# Substitutions in a minibinder against a thioredoxin family protein

The target was a thioredoxin family protein from a Chitinophagaceae bacterium, possibly a single domain of it.

Target sequence: MKRNIIILSVLIILSSCSNTPFKNLSKVKYTTTRDEGHEGNSKIAIGIINRSVLENDTAFHWLNENYKFAKPDDANAVNAFEEKKDKFQVLIFGGTWCEDTKNLLPLFYKLADKSNYSEKNILLVAVDRTKVAVKDLHKKYNLQLLPTFIVLRNGIEVGRVVEYGKTGAIDKELGEIVSKIE

Starting binder: MDILKELIKLFDSDISPDELREIFIKMWKELKKKYGDDDDDDDDDEMRRLFRKVFRLYYRHQFKKQKQKEKEKK

Predicted structure:
């Protein structure tokens, strides 16, 4: 009886670990190219990046600069992200060359910070203007526009916000998606 | 011309995205009332495209405004 309980408990633990969809993609692995037609420290990142990559390269100065202005002030969104923070992951497609990504990614990171949402649950996929992503992720998720924020629960998409969303308040829209997670 | 001046005024006013959305929707409804026909399918796509352009300009303006304020503090 006690041996069967232990074996069942181990199987439950292992099954829970298999529900982490980013395990094989969480390692930073990317290349950069020069952004043709732009001068200075212009760079296009391609691959799996994280916030630290963007914060520590002057070519991506827009992240820290725009973070100062970001106002994800929707209290419902902050509360939803904080309450549900261990139940979902966010897959983000973005372009370091893309003005809309430069506008919206800093706002997302500030929402995450206000909500104590862990970076371990964020997968940021950087693409160039072809929008082809590593491991064909652009086909898997039917990527059309940048940035695209996809909320995942146990590897299953439960909602997304594309560019400025339907309302212009992407924090509010992401919060509504997250609030519905059981 | 006057529309552009009104947008710049809004963007200078520290308007939030939610407030801008409310104004955009009111303006869109007035345009539909004034010039409208009942072809609803094309209107949804056109509204979304214009919406994205307005919000892109809004954020571009906010960043310019803050960069200018930071230069003036030097």
């Amino acid at each position: 009886m006690k041996r069967n309980i232990i074996i069942l408990s181990v199987l439950i633990i292992l099954s829970s670990c298999s529900n982490t969809p980013f395990k094989n993609l969480s390692k930073v692995k990317y290349t950069t190219t020069r952004d043709e037609g732009h001068e200075g420290n212009s760079k296009i990142a391609i691959g799996i990046i994280n916030r630290s990559v963007l914060e520590n390269d002057t070519a991506f100065h827009w992240l820290n600069e725009n973070y100062k202005f970001a106002k994800p002030d929707d209290a419902n969104a902050v509360n939803a992200f904080e309450e549900k923070k261990d139940k979902f992951q966010v897959l983000i497609f973005g372009g370091t060359w893309c003005e809309d990504t430069k506008n919206l990614l800093p706002l997302f990171y500030k929402l995450a910070d206000k909500s104590n949402y862990s970076e371990k649950n964020i997968l940021l996929v950087a693409v160039d203007r072809t929008k082809v992503a590593v491991k064909d992720l652009h086909k898997k998720y039917n990527l059309q526009l940048l940035p695209t924020f996809i909320v995942l629960r146990n590897g299953i998409e439960v909602g997304r916000v594309v560019e400025y969303g339907k309302t212009g308040a992407i924090d509010k829209e992401l919060g509504e998606i997250v609030s519905k997670i059981e | 011309m006057d529309i552009l001046k009104e947008l710049i005024k809004l963007f200078d006013s520290d308007i939030s995205p939610d407030e801008l959305r409310e104004i955009f929707i009111k303006m869109w409804k007035e345009l539909k009332k004034k010039y409208g026909d009942d072809d609803d399918d094309d209107d949804d796509d056109e509204m979304r495209r214009l919406f994205r352009k307005v919000f892109r300009l809004y954020y571009r303006h906010q960043f310019k405004k803050q960069k200018q304020k930071e230069k003036e503090k030097k």

All structures and outcomes were computed rather than measured, with effects on binding judged by how a model scored the interface.

1. The substitution R to E at position 21, in the binder's second helix, left the ranking about level with the starting design, which remained the running best. R21 had rested against target T167, whereas E21 found no lasting partner. The binder shifted, its F51 and F55 losing some packing while R56 gained a salt bridge to target E163 and Y59 a hydrogen bond to the T167 backbone. These gains may have offset the losses.

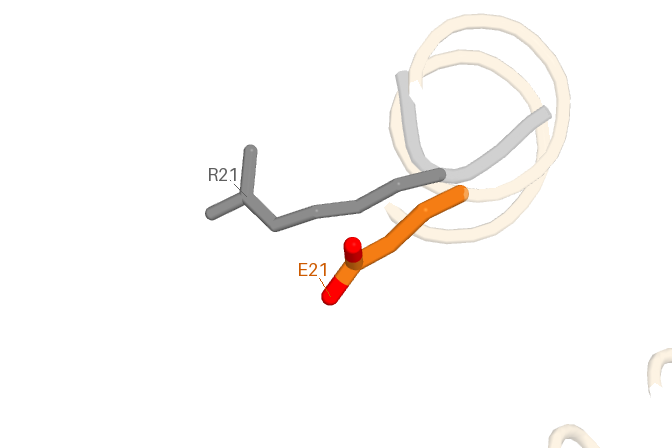
R to E at position 21, with the old binder laid onto the new pose and no target residue near enough to draw; close-ups show old side chains in gray, new ones in orange and target residues in blue. These views use one predicted model apiece and draw its polar contacts as dashes; some don't hold up in repeat predictions, and the text doesn't count them.

2. F to A at position 55, in the third helix, was predicted to be severely damaging and was dropped. The phenyl ring had lain against target Y164 and G168, and without it the model could not place the binder reliably. Glycine leaves backbone exposed for a neighboring side chain to cover, and the methyl group of alanine was probably too short to do so.

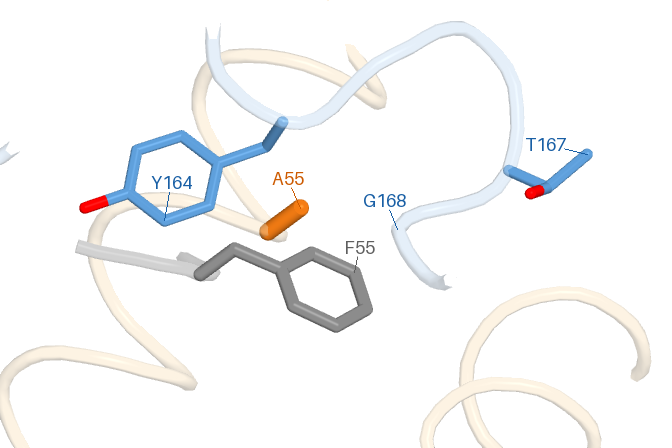
F to A at position 55, with target Y164, T167 and G168.

3. Combining R to Y at position 52 with F to K at position 63 gave a far poorer predicted binder, which was discarded. On the third helix, R52 had formed a salt bridge with target E163, and F63 had packed against target N66, F69 and N103. No dependable pose emerged. Either the loss of a charge pair or the arrival of a charge beside an aromatic ring could have been responsible.

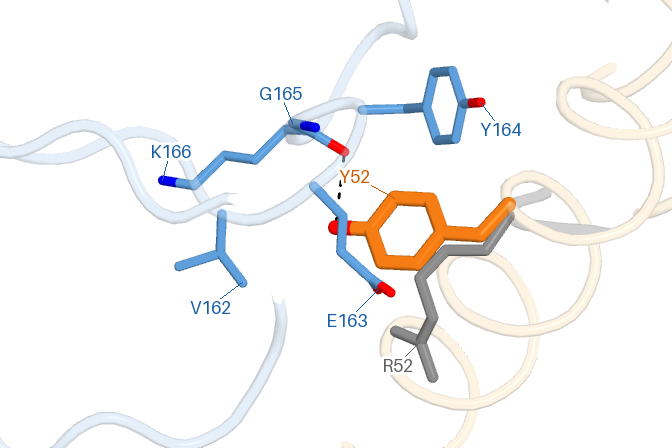
R to Y at position 52, with target V162, E163, Y164, G165 and K166.

4. With F to K at position 51 and R to P at position 56, the variant ranked far worse and was not kept. Binder F51 had covered the target loop from K166 to G168, while R56 had lain along target E99 and Y164 and paired with D100. The variant had no credible placement. Lysine may have been repelled by K166, and proline both removed a positive charge and risked kinking the third helix, but their effects were not separated.

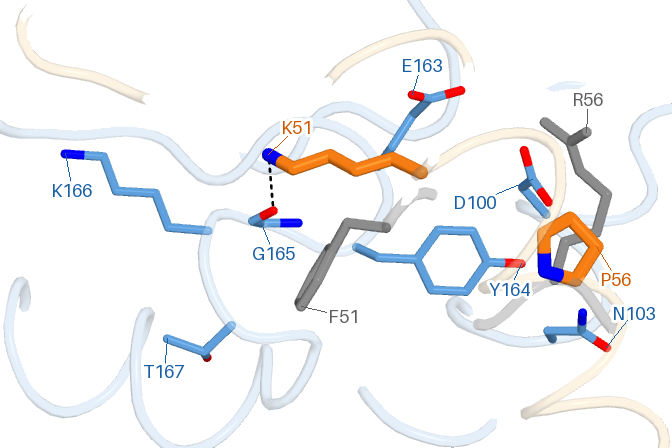
F to K at position 51 and R to P at position 56, with target D100, N103 and E163 through T167.

5. P to Q at position 17, together with E to V at position 70, was predicted to diminish binding, so the running best stood. Position 17, in the second helix, went from grazing target T167 and G168 to grazing G168 and A169. Valine lost the faint contact of E70 with target K68, and binder F51 came away from G168. Such small changes did not clearly explain the decline.

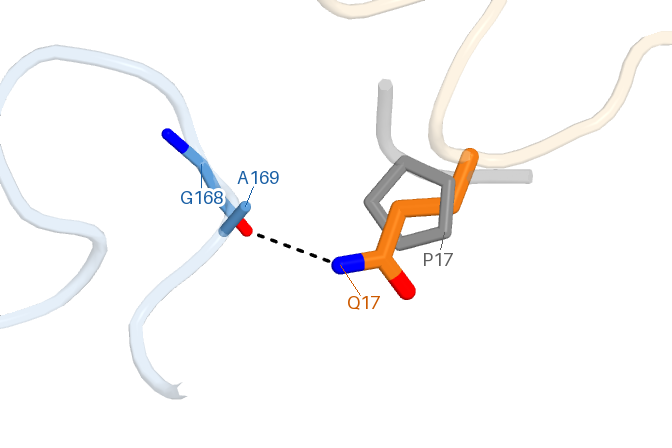
P to Q at position 17, with target G168 and A169.

6. A variant carrying Y to H at position 59 and Q to L at position 66 was markedly inferior by the score and was set aside. In the third helix, Y59 had packed against target N103 and Y164, and Q66 against target F69. The model found no convincing pose. The smaller, more polar histidine ring may have filled the site poorly, or leucine may have removed a useful polar group.

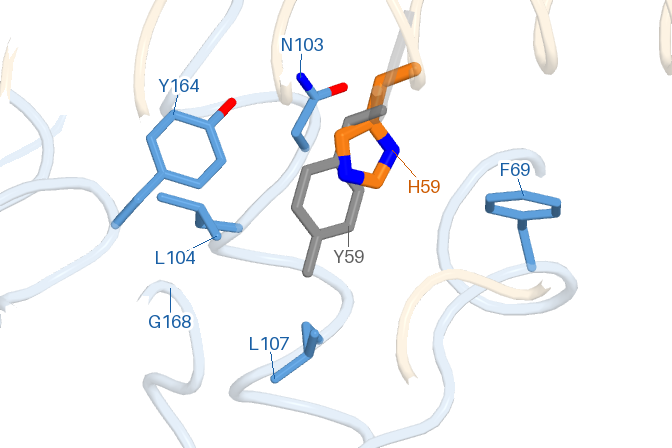
Y to H at position 59, with target F69, N103, L104, L107, Y164 and G168.

7. F to W at position 63 was predicted to be tolerated, but did not displace the running best. Tryptophan kept the packing against target N66, F69 and N103, reached A70 as well, and made a hydrogen bond to N103. The site evidently had room for a larger ring, although the added contacts brought no clear benefit.

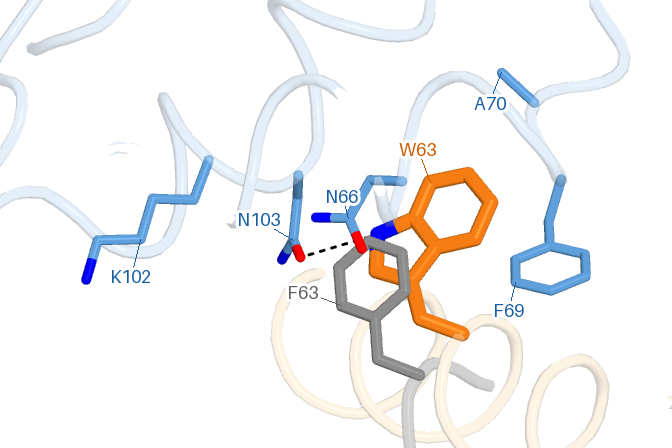
F to W at position 63, with target N66, F69, A70, K102 and N103.

8. On its own, R to Y at position 52 ranked far below the running best and was rejected. Tyrosine could not reproduce the salt bridge to target E163, and the binder's placement became uncertain. This substitution was thus enough to account for the drop in variant 3, leaving the effect of K63 unknown.

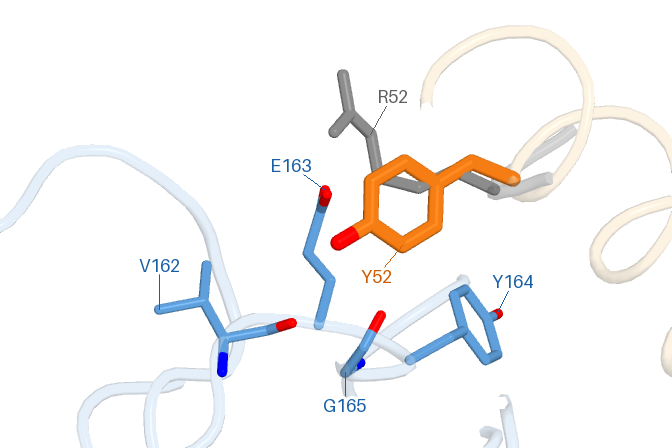
R to Y at position 52, laid onto the earlier design's pose, with target V162, E163, Y164 and G165.

9. Pairing R to Q at position 52 with E to D at position 70 was predicted to diminish binding sharply, and neither was retained. Again no reliable pose was found. Glutamine can donate hydrogen bonds but is neutral and shorter than arginine, so the result was consistent with a need for positive charge opposite target E163. Shortening binder E70, which had only brushed target K68, may also have contributed.

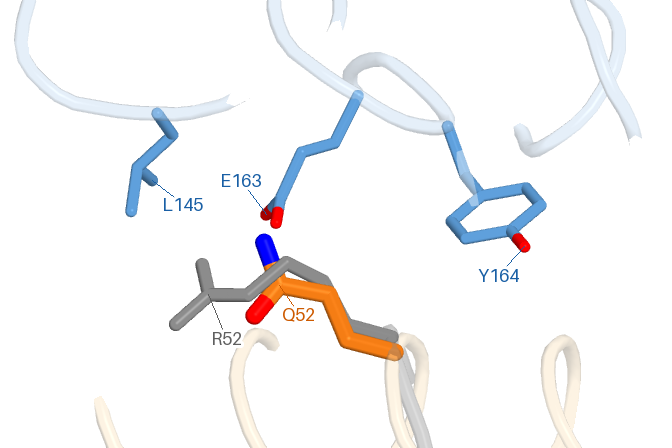
R to Q at position 52, laid onto the earlier design's pose, with target L145, E163 and Y164.

10. After F to M at position 63, the score was essentially unchanged, and the running best kept its phenylalanine. Methionine still packed against target N66 and F69 but lost N103. Together with the tryptophan variant, this suggested that a sizable hydrophobic side chain sufficed here, aromatic or not.

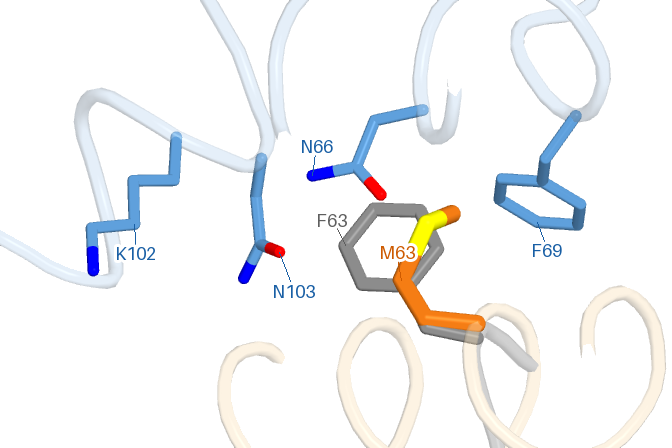
F to M at position 63, with target N66, F69, K102 and N103.

11. F to M at position 51 with Y to L at position 59 made an equally good predicted binder, which was not adopted. The pose, however, was different. M51 held none of the contacts of F51 with target K166 to G168, while L59 left target N103, kept Y164 and took up T167 and G168. Leucine may have compensated by covering part of the vacated loop.

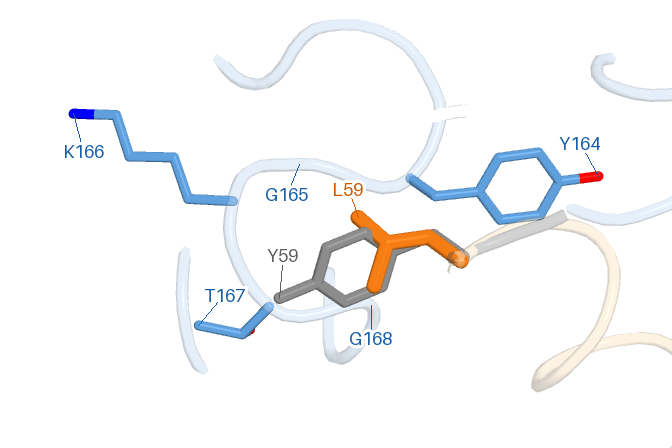
Y to L at position 59, with the old binder laid onto the new pose and target Y164 through G168.

12. The substitutions F to E at position 55 and Y to I at position 59 were together inferior by the score and were discarded. The binder docked differently, with E55 making no stable contact and I59 meeting only target K166. Both positions had previously packed against target Y164. A carboxylate is costly to bury against an aromatic ring, which may explain the loss at position 55, though isoleucine could have shared responsibility.

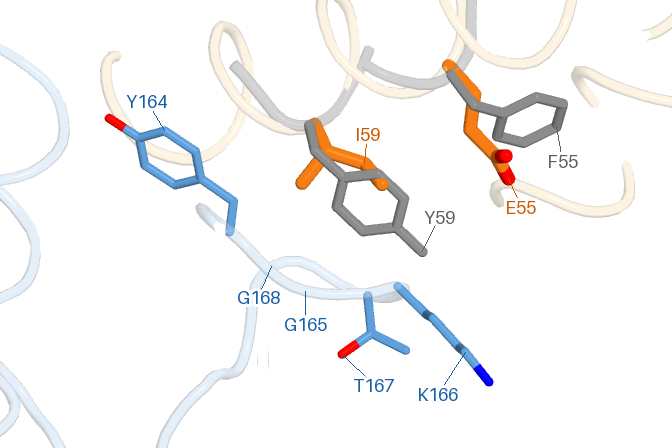
F to E at position 55 and Y to I at position 59, with the old binder laid onto the new pose and target Y164 through G168.

13. R to N at position 21 and F to M at position 55 were jointly predicted to boost binding greatly, and this variant became the running best. N21 still lay against target T167, and M55 against Y164 and G168. The gains appeared elsewhere: binder P17 settled onto target G168, D18 onto A169, and R48 formed a hydrogen bond to the G165 backbone. A shorter residue at 21 and a flexible hydrophobic one at 55 may have let both helices sit closer to this loop, but neither substitution was tested alone.

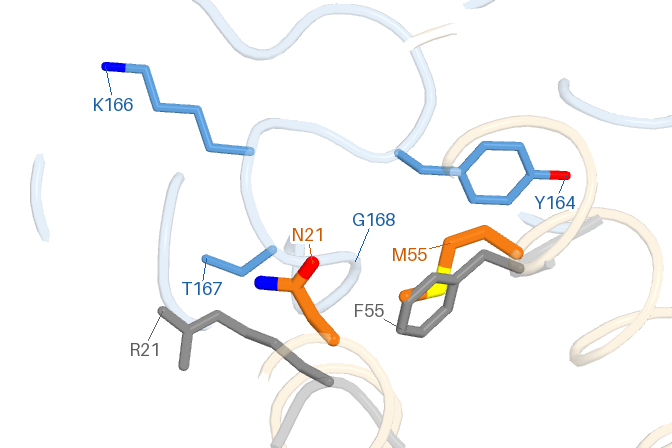
R to N at position 21 and F to M at position 55, with target Y164, K166, T167 and G168.

14. On this new background, R to F at position 52 plus E to D at position 70 ranked far worse, and both were dropped. In the running best, R52 had packed against target L145 and paired with E163, while E70 had formed a salt bridge with target K68. No trustworthy pose remained. Phenylalanine might have suited L145 but offered E163 no charge, in keeping with the other replacements of R52; the share due to aspartate was unresolved.

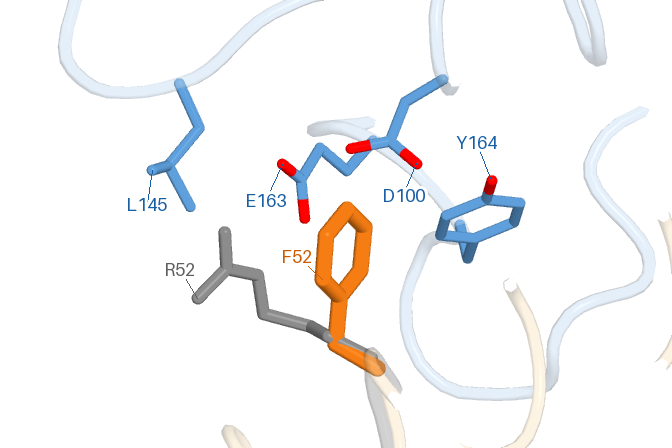
R to F at position 52, laid onto the earlier design's pose, with target D100, L145, E163 and Y164.

15. Q to R at position 66 was predicted to be advantageous and was carried into the running best. Where glutamine had simply packed against target F69, arginine also formed a hydrogen bond to that residue's backbone and lay along K71. Binder F63 gained contact with target A70, and a backbone hydrogen bond appeared between binder R56 and target N103. These additions apparently outweighed any repulsion between R66 and the nearby positive charge of K71.

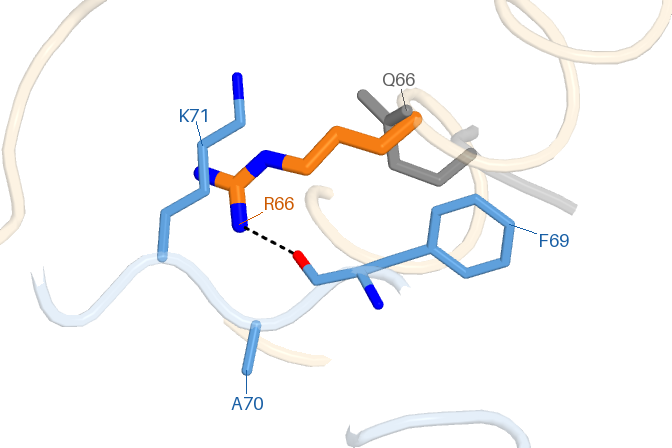
Q to R at position 66, with target F69, A70 and K71.

The best design overall was variant 15, which carried N21, M55 and R66. It ranked far above the start, and its interface was predicted with confidence.

Final binder: MDILKELIKLFDSDISPDELNEIFIKMWKELKKKYGDDDDDDDDDEMRRLFRKVMRLYYRHQFKKRKQKEKEKK

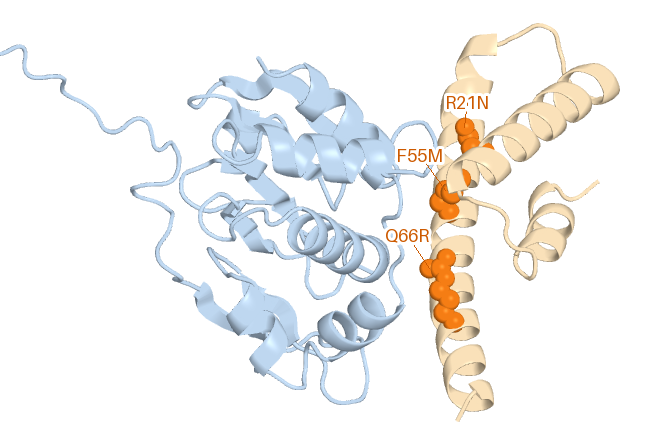
The final complex, with the target in pale blue, the binder in pale orange and side chains differing from the start as orange spheres.

The predictions favored a binder whose third helix ran from the target's E163–A169 loop to F69, with the second helix also covering the loop. Around target Y164 to G168, they favored substantial, largely nonpolar side chains at binder positions 51, 55 and 59, best realized as F, M and Y alongside N21. Position 63 accepted F, W or M against target N66 and F69, and arginine at 66 was preferred to glutamine. Arginine at 52, opposite target E163, was the clearest charge preference. Binder R56 and R60 paired with target D100 and E99, and binder D18 and E70 with target K172 and K68, although none of these pairs was tested in isolation. The predictions argued most directly against removing the positive charge at 52 or cutting position 55 back to alanine. Acid at 55, lysine at 51, proline at 56 and histidine at 59 were also suspect, but only on the evidence of double substitutions.